Binder design against phthalate dioxygenase reductase, worked trial by trial

The target is phthalate dioxygenase reductase from Actinomycetes: MSSTKPETTGNGTGNKPFSVYLALSEKEYEVPADKSILKVLEEAGESVISSCQEGTCGTCETPVLSGTVDHRCRVLDDEEREANDTMMICVSRACGNRLELDM
The binder is a small helical protein, and this is the starting design: NRKRRRLREIFERMMEHTVRRIRRLGRRLGSEEEAERYVRMLRNASVEVFKRVARDEDESLSELARRLRIWFQAHFLYIAKKLAAQ

Backbone model:
């Protein structure tokens, strides 16, 4: 595999890396293919709360200001997913290279 | 002032986002009437937290917003537990 460079093929989950910008904190983070947004933010010391970490309880839900969400949760219905203004940061990712979050 | 106006905009976004989450949970659990009662209680309680946070004029907007976000997240968690117990 290419290299592997692992990034483009991810870690076998179909994930690609992307960046996330926290607009209220004015900080940007790289989210690698093998970590969730939630995990990256926890490791960086951001104040995040989650209960289930599986996209089913809604405690990690975070508003989205820009970027297209790759929704992987089981909580949002089709209309909510299409609105692209919120996401479960414990499981969902970006379709493109970057998301901006209202946090 | 400009910082207070910006903080109010942030507060209102957080409020409406939290209300959406409570209502979704109420629909999923079949407890829509109870969810609406918690929404009213949240709105009432949030008035005092905004006033308290906004009085700290020496603190940065980012920190004030962080305090509001933590308050709303804690209250959503409390409300979610109560709705699940219905």
């Amino acid at each position: 595999m290419s290299s592997t460079k692992p990034e483009t093929t991810g870690n076998g989950t179909g994930n690609k890396p992307f960046s996330v910008y926290l607009a209220l904190s004015e900080k940007e983070y790289e989210v690698p293919a093998d970590k969730s947004i939630l995990k990256v933010l926890e490791e960086a010391g951001e104040s995040v709360i989650s209960s289930c970490q599986e996209g089913t309880c809604g405690t990690c839900e975070t508003p989205v200001l820009s970027g297209t969400v790759d929704h992987r949760c089981r909580v949002l219905d089709d209309e909510e997913r299409e609105a692209n203004d919120t996401m479960m940061i414990c499981v969902s990712r970006a379709c493109g290279n970057r998301l901006e979050l209202d946090m | 002032n400009r910082k207070r106006r910006r903080l109010r905009e942030i507060f209102e976004r957080m409020m409406e986002h939290t209300v959406r989450r409570i209502r979704r949970l109420g629909r999923r659990l079949g407890s829509e009437e109870e969810a609406e009662r918690y929404v009213r209680m949240l709105r009432n309680a949030s008035v005092e937290v905004f006033k308290r946070v906004a009085r700290d004029e020496d603190e940065s907007l980012s920190e004030l917003a962080r305090r509001l976000r933590i308050w709303f997240q804690a209250h959503f968690l409390y409300i979610a537990k109560k709705l699940a117990a219905q």
Every structure and binding outcome below was computed from predicted interfaces; none has been measured.

Problem: Take the starting design as the parent sequence. If the Arg13Lys + His17Asn + Arg24Gln variant were made, would it lose grip on the target?
Solution: Yes, its predicted grip loosens, so the parent sequence stays. All three residues sit on the binder's helix 1. Arg13 pairs with the target's Asp102, while Lys13 pairs with Asp85 instead, and Arg20 loses its own salt bridge there. Asn17 keeps a hydrogen bond to Thr86 but no longer packs on Thr62 and Pro63. Arg24 bridges Glu61 and Glu80; Gln24 reaches the backbone of Val75 instead. A neutral Gln cannot pair with two acids, which may be part of the cost, though the three mutations are not separated.

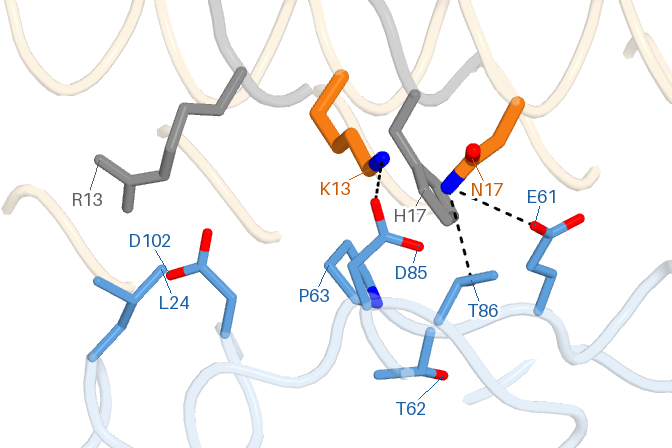
Arg13Lys and His17Asn near target residues Glu61, Pro63, Asp85, Thr86 and Asp102, with the old side chains gray, the new ones orange and the target's residues blue. Dashes in these pictures mark polar contacts in a single prediction; the text goes by what most predictions agree on, which may be fewer bonds.

Problem: I only have budget for variants that improve binding. Does Arg13Leu + Ser62Val + Gln73Glu qualify?
Solution: It doesn't; predicted binding drops sharply, and the parent sequence is kept. In the parent, Arg13 holds Asp102, Ser62 on helix 3 hydrogen-bonds to the backbone of Leu24, and Gln73, further along helix 3, packs on Ile49. The variant has no reliable predicted pose, so its new contacts cannot be read. One plausible loss is the salt bridge, since Leu has no charge to offer Asp102, but the mutations came together.

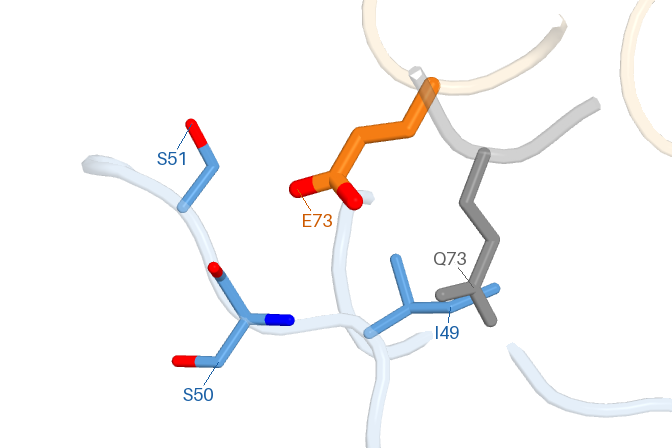
Gln73Glu beside target residues Ile49, Ser50 and Ser51.

Problem: Categorise Arg20Lys + Arg21Met + Gln73Glu: affinity-enhancing, affinity-reducing, or affinity-neutral.
Solution: Affinity-reducing, by a large predicted margin; the parent sequence does not change. On helix 1, Arg20 forms a salt bridge with Asp85, and Lys20 makes only slight contact with it. Arg21 hydrogen-bonds to the backbone of Gly58 and Thr59 and packs on Glu61; Met21 keeps only the packing. Glu73 still packs on Ile49, and His17 loses its hydrogen bond to Thr86. Met's nonpolar side chain cannot replace those hydrogen bonds, which probably hurts, though no single mutation can be blamed.

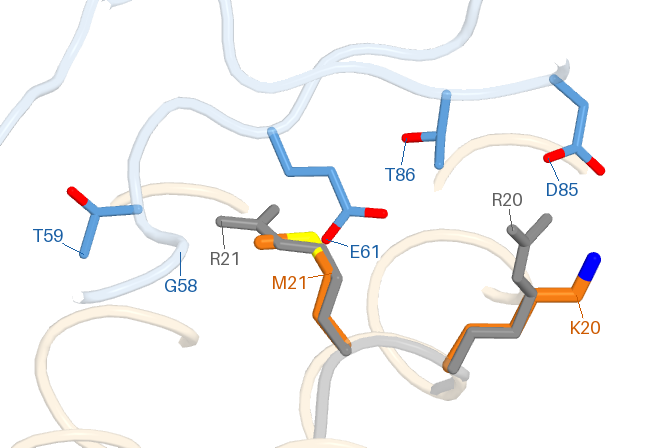
Arg20Lys and Arg21Met near target residues Gly58, Thr59, Glu61, Asp85 and Thr86.

Problem: I'm sorry to bother you, but could you say whether Ile10Leu is a favourable change for binding the target?
Solution: No, it is strongly unfavourable by prediction, and the parent sequence stands. Residue 10 is on helix 1, where both Ile and Leu pack on the target's Leu24. Elsewhere the variant even gains hydrogen bonds, from Arg28 to the backbone of Val75 and from Arg66 to Ser47. The contacts do not explain the fall. The lesson is caution: two nonpolar side chains of the same size need not be interchangeable.

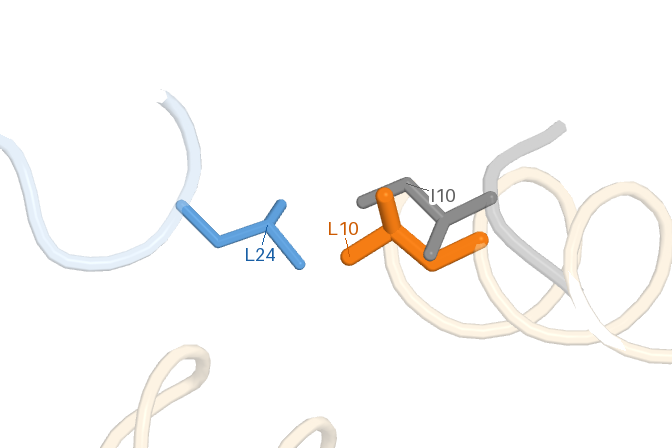
Ile10Leu against the target's Leu24.

Problem: Is binding to the target worse or better with Arg24Ser + Ile70Val + Leu77Met?
Solution: Much worse, according to the prediction, so the parent sequence carries on. Arg24 bridges Glu61 and Glu80 from helix 1. On helix 3, Ile70 lightly touches Ser47 and Leu77 packs on Thr59. No dependable pose is predicted for the variant. Ser is short and uncharged, so losing the pairing with the two glutamates is a likely contributor, but the trial does not isolate it.

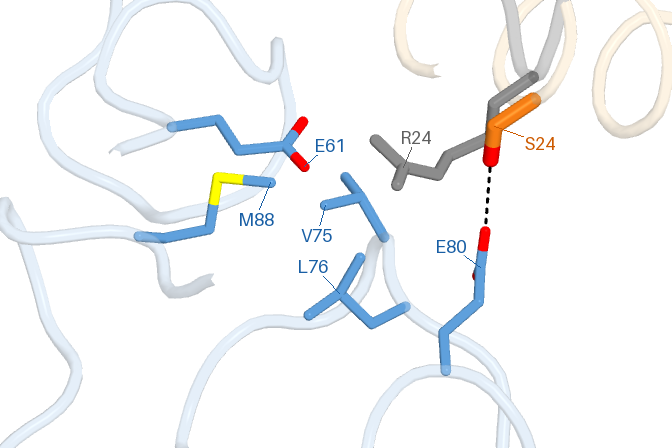
Arg24Ser near target residues Glu61, Val75, Leu76, Glu80 and Met88.

Problem: Could Arg21His + Arg24Tyr + Arg27Leu weaken the interaction with the target?
Solution: Yes, it is expected to weaken it severely, and the parent sequence remains in place. These are three helix 1 arginines. Arg21 hydrogen-bonds to the backbone of Gly58 and Thr59, Arg24 bridges Glu61 and Glu80, and Arg27 only grazes Glu80. The variant's pose is too uncertain to show what replaces them. Tyr24 and Leu27 bring no positive charge to this acidic patch, which may matter, but the blame cannot be divided.

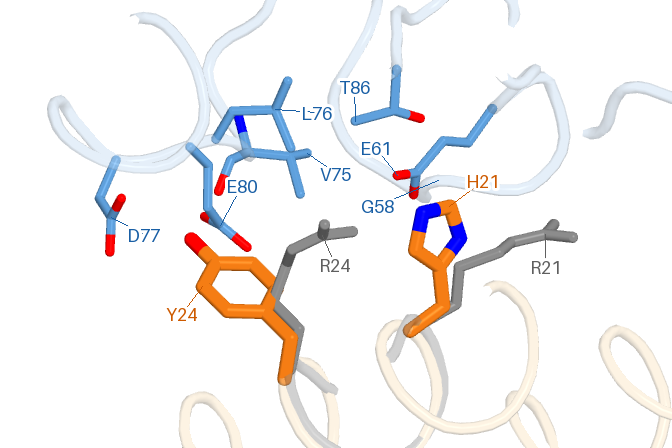
Arg21His and Arg24Tyr, laid onto the earlier design's pose, near target residues Gly58, Glu61, Val75 and Glu80.

Problem: If the His17Leu variant were made, would it lose grip on the target?
Solution: Yes, its modelled grip loosens greatly, and the parent sequence holds. His17, on helix 1, packs on Glu61, Thr62 and Pro63 and hydrogen-bonds to Thr86. Leu17 still packs on Glu61 and Pro63, but its nonpolar side chain cannot form the hydrogen bond, a likely cost. Nearby, Arg21 swaps a hydrogen bond to the backbone of Thr59 for one to that of Glu61, and Ser62 loses its bond to the backbone of Leu24.

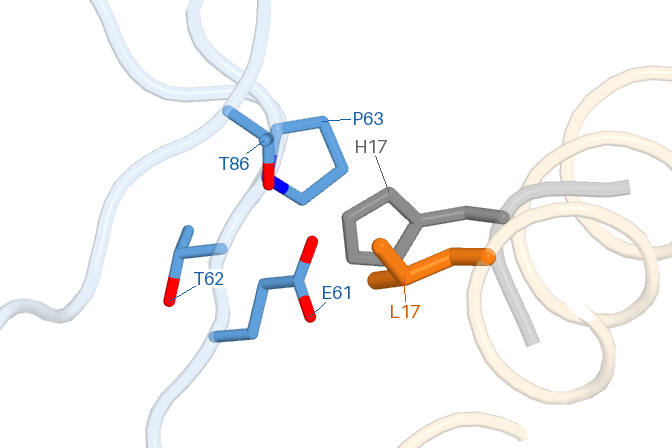
His17Leu near target residues Glu61, Thr62, Pro63 and Thr86.

Problem: I only have budget for variants that improve binding. Does Arg66Tyr qualify?
Solution: It doesn't; predicted binding goes down, and the parent sequence is retained. Arg66, on helix 3, makes only light contact with Ser47, whereas Tyr66 packs on it properly. Meanwhile Phe76, on the same helix, stops packing on Thr59. The loss of that aromatic contact may outweigh the gain, though the contacts give only a partial account.

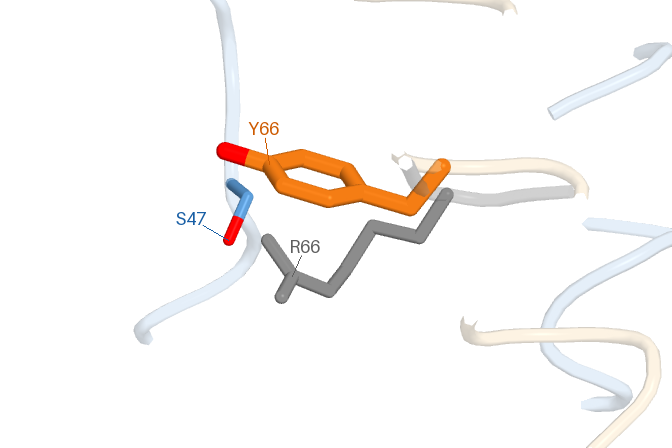
Arg66Tyr beside the target's Ser47.

Problem: Categorise Arg21Gln: affinity-enhancing, affinity-reducing, or affinity-neutral.
Solution: Affinity-enhancing, by prediction, and the variant becomes the new parent sequence. Gln21 keeps the hydrogen bond to the backbone of Gly58 and the packing on Glu61. It gives up the bond to the backbone of Thr59 and gains one to Glu61. Around it, His17 trades its hydrogen bond to Thr86 for one to the backbone of Glu61, and Arg66 now hydrogen-bonds to and packs on Ser47. A plausible reading is that Gln, polar but uncharged, serves both Gly58 and Glu61 well.

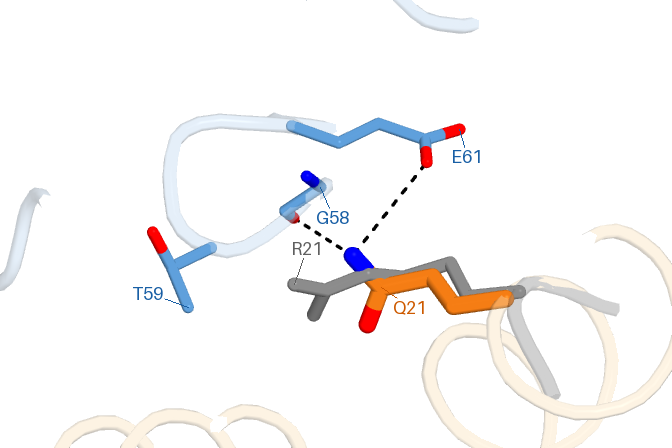
Arg21Gln near target residues Gly58, Thr59 and Glu61.

Problem: The parent sequence now carries Gln21. I'm sorry to bother you, but could you say whether His17Leu is a favourable change for binding the target?
Solution: No, it is predicted to be unfavourable, and the Gln21 parent sequence is kept. His17 here hydrogen-bonds to the backbone of Glu61 and packs on Glu61, Thr62 and Pro63. Leu17 packs only on Glu61 and Pro63. Arg24 also stops packing on Glu80, and Ser62 loses its bond to the backbone of Leu24. As before, a nonpolar side chain cannot replace the hydrogen bond, which probably accounts for some of the loss.

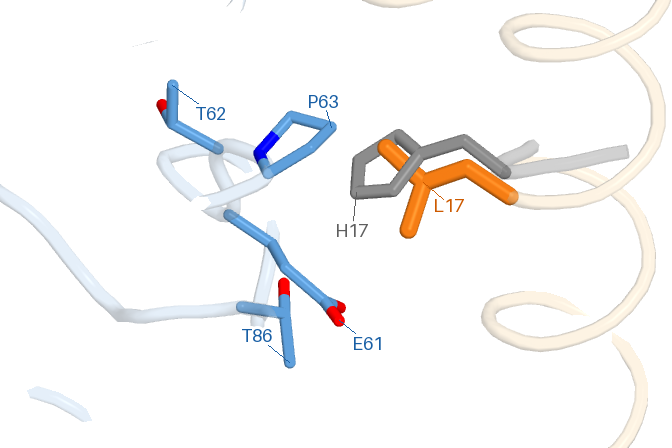
His17Leu, tried again, near target residues Glu61, Thr62, Pro63 and Thr86.

Problem: Is binding to the target worse or better with Ile10Ser?
Solution: Far worse, the model predicts, so the parent sequence is unchanged. Ile10 packs on Leu24; Ser10 makes only faint contact with Leu24 and Asp102. Arg13, Arg24 and Ser62 pick up packing on Asp102, Val75 and Ser25, but Ser62 and Arg69 lose hydrogen bonds to the backbone of Leu24 and Ser47. The likely cost is nonpolar contact given up with nothing firm in return.

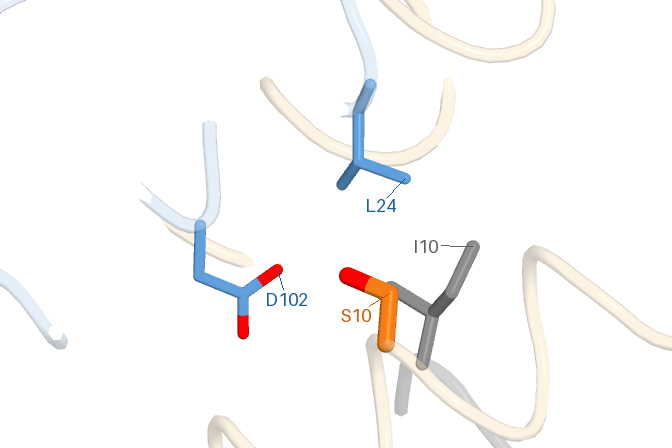
Ile10Ser near target residues Leu24 and Asp102.

Problem: Could Arg13Tyr weaken the interaction with the target?
Solution: Yes, it likely weakens it by a wide margin, and the parent sequence survives. Arg13 forms a salt bridge with Asp102. No trustworthy pose is predicted with Tyr13, so its contacts are unknown. Tyr lacks the positive charge that pairs with Asp102, and as this mutation stands alone, the predicted loss belongs to position 13.

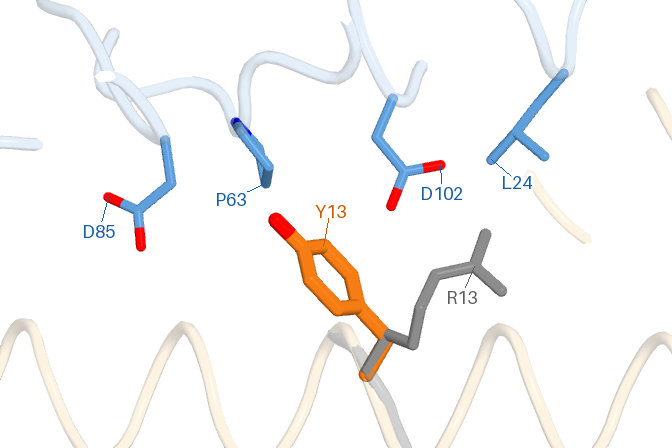
Arg13Tyr, laid onto the earlier design's pose, near target residues Leu24, Pro63, Asp85 and Asp102.

Problem: If the Ile10Ser + His17Leu + Ser62Ala variant were made, would it lose grip on the target?
Solution: No, its predicted grip stays about the same, which is not enough to replace the parent sequence. Ser10 now hydrogen-bonds to Asp102. Leu17 packs on Glu61, Thr62, Pro63 and Thr86, and Ala62 trades the bond to Leu24's backbone for packing on Ser25. Arg13 adds packing on Pro63, Leu65 and Asp102, while Arg24 loses packing on Glu80 and Arg66 its bond to Ser47. Gains and losses may roughly cancel. Ile10Ser and His17Leu each lowered predicted binding alone, so mutations need not simply add up.

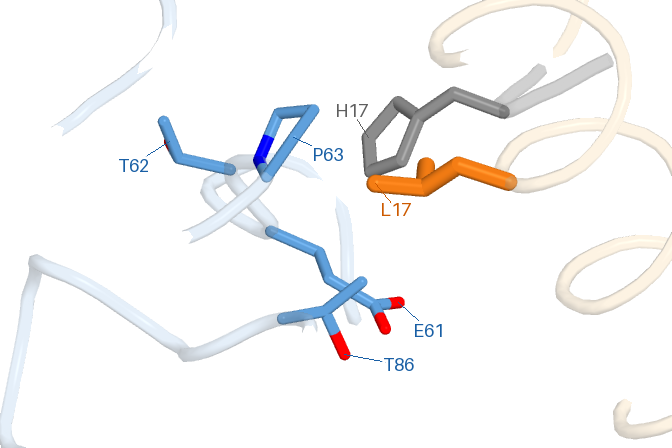
His17Leu, within the triple variant, near target residues Glu61, Thr62, Pro63 and Thr86.

Problem: I only have budget for variants that improve binding. Does His17Thr + Ser62Tyr + Gln73Tyr qualify?
Solution: It doesn't; predicted binding falls steeply, and the parent sequence stays put. Thr17 packs only on Glu61. Tyr62 packs on Leu24 and Ser25 but loses the backbone hydrogen bond, and Tyr73 packs on Ile49 and Thr59. Arg13 and Arg69 gain some packing, yet Gln21 loses its bond to Glu61, Arg24 its packing on Glu80, and Arg66 its bond to Ser47. Perhaps the added aromatic packing does not repay the lost polar contacts; the three mutations cannot be ranked.

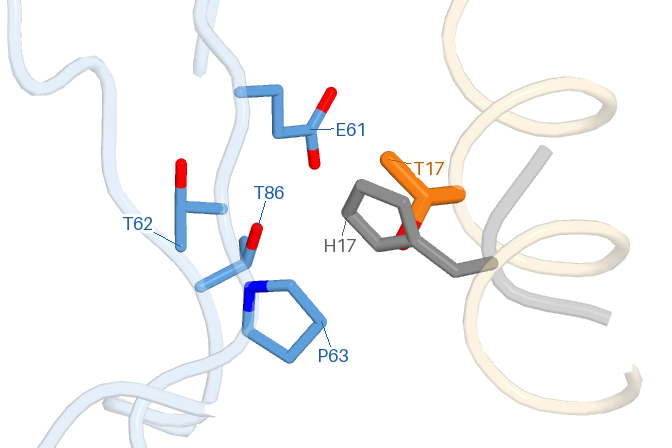
His17Thr near target residues Glu61, Thr62, Pro63 and Thr86.

Problem: Categorise Arg5Glu + Met15Arg + Arg20Lys: affinity-enhancing, affinity-reducing, or affinity-neutral.
Solution: Affinity-neutral, as far as the prediction can tell, and the parent sequence is not replaced. All three are on helix 1, but positions 5 and 15 have no steady contact with the target before or after. Arg20 loses its salt bridge with Asp85 on becoming Lys, and His17 stops packing on Thr62. Lys does keep the positive charge, which may soften the loss.

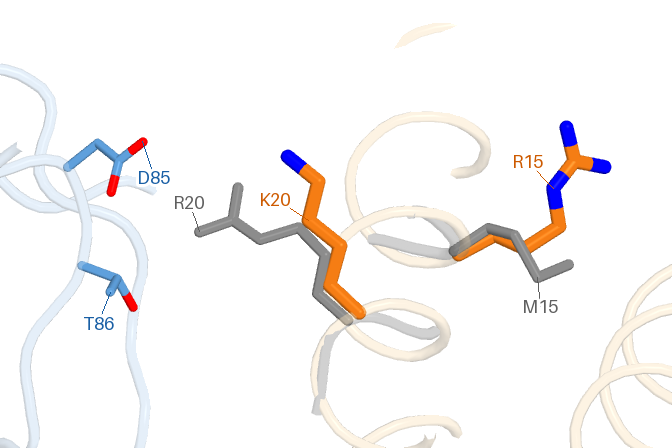
Met15Arg and Arg20Lys near target residues Asp85 and Thr86.

Problem: I'm sorry to bother you, but could you say whether Ile10Ser + Met14His + Arg66Ala is a favourable change for binding the target?
Solution: Yes, it is predicted to be favourable, and it becomes the new parent sequence. Ser10 gives up packing on Leu24 and hydrogen-bonds to Asp102. Met14 only brushes Leu24, whereas His14 packs on Pro63 and hydrogen-bonds to the backbone of Asp102. Ala66 drops most of the contact with Ser47. Arg6 gains a salt bridge with Glu26 and a bond to the backbone of Ala23, and Arg13 packs on Pro63, while His17 loses its contacts with Glu61 and Thr62. The new polar contacts around Asp102 may explain the gain, but the credit is shared.

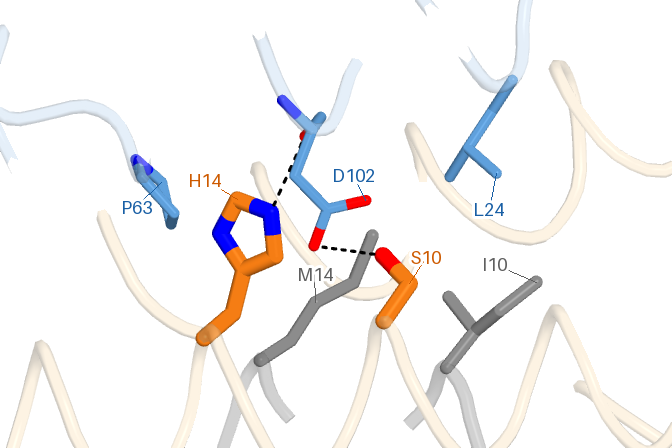
Ile10Ser and Met14His near target residues Leu24, Pro63 and Asp102.

That last variant is the best of the series, predicted to bind far better than the starting design. It carries Ile10Ser, Met14His, Arg21Gln and Arg66Ala: NRKRRRLRESFERHMEHTVRQIRRLGRRLGSEEEAERYVRMLRNASVEVFKRVARDEDESLSELAARLRIWFQAHFLYIAKKLAAQ

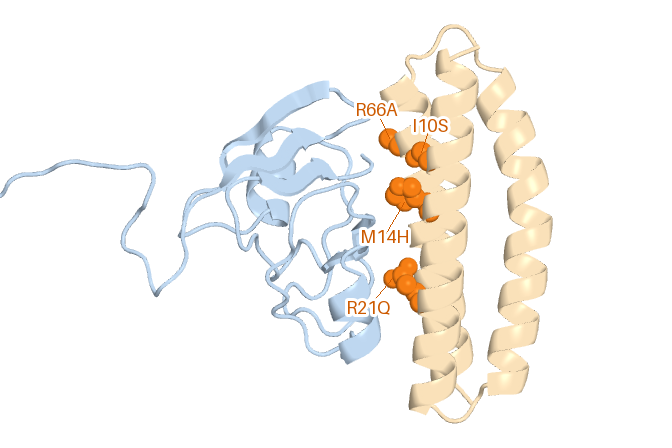
The whole final complex, target pale blue and binder pale orange, with the side chains that differ from the start as orange spheres.

What does this target want from a binder? The predictions favor a polar, largely positive helix 1 facing its acidic residues. Arg13 by Asp102 and Arg24 between Glu61 and Glu80 look most valuable: every replacement tried at either lowered predicted binding, though only Arg13Tyr was tested alone. Arg6 and Arg20 pair with Glu26 and Asp85, and Lys at 20 was tolerated in one set. Position 21 favors Gln over Arg, the clearest single gain. Position 17 favors His; Leu alone failed twice, though it passed without loss in one combination. Position 10 depends on its surroundings: Leu or Ser alone was costly, yet Ser fits beside His14 and Ala66.

Helix 3 supplies the flatter, less charged side of the interface. Ala65 packs on Leu24, Ile70 and Gln73 on Ile49, and Phe76 and Leu77 on Thr59, while Arg69 bonds to the backbone of Ser47. Small residues seem to suit positions 62 and 66: Tyr66 alone lowered predicted binding, and Tyr62 did so only in company. Above all, the predictions advise against taking positive charge away from Asp102, Glu61 and Glu80, and against assuming that a mutation which fails alone must fail in every combination.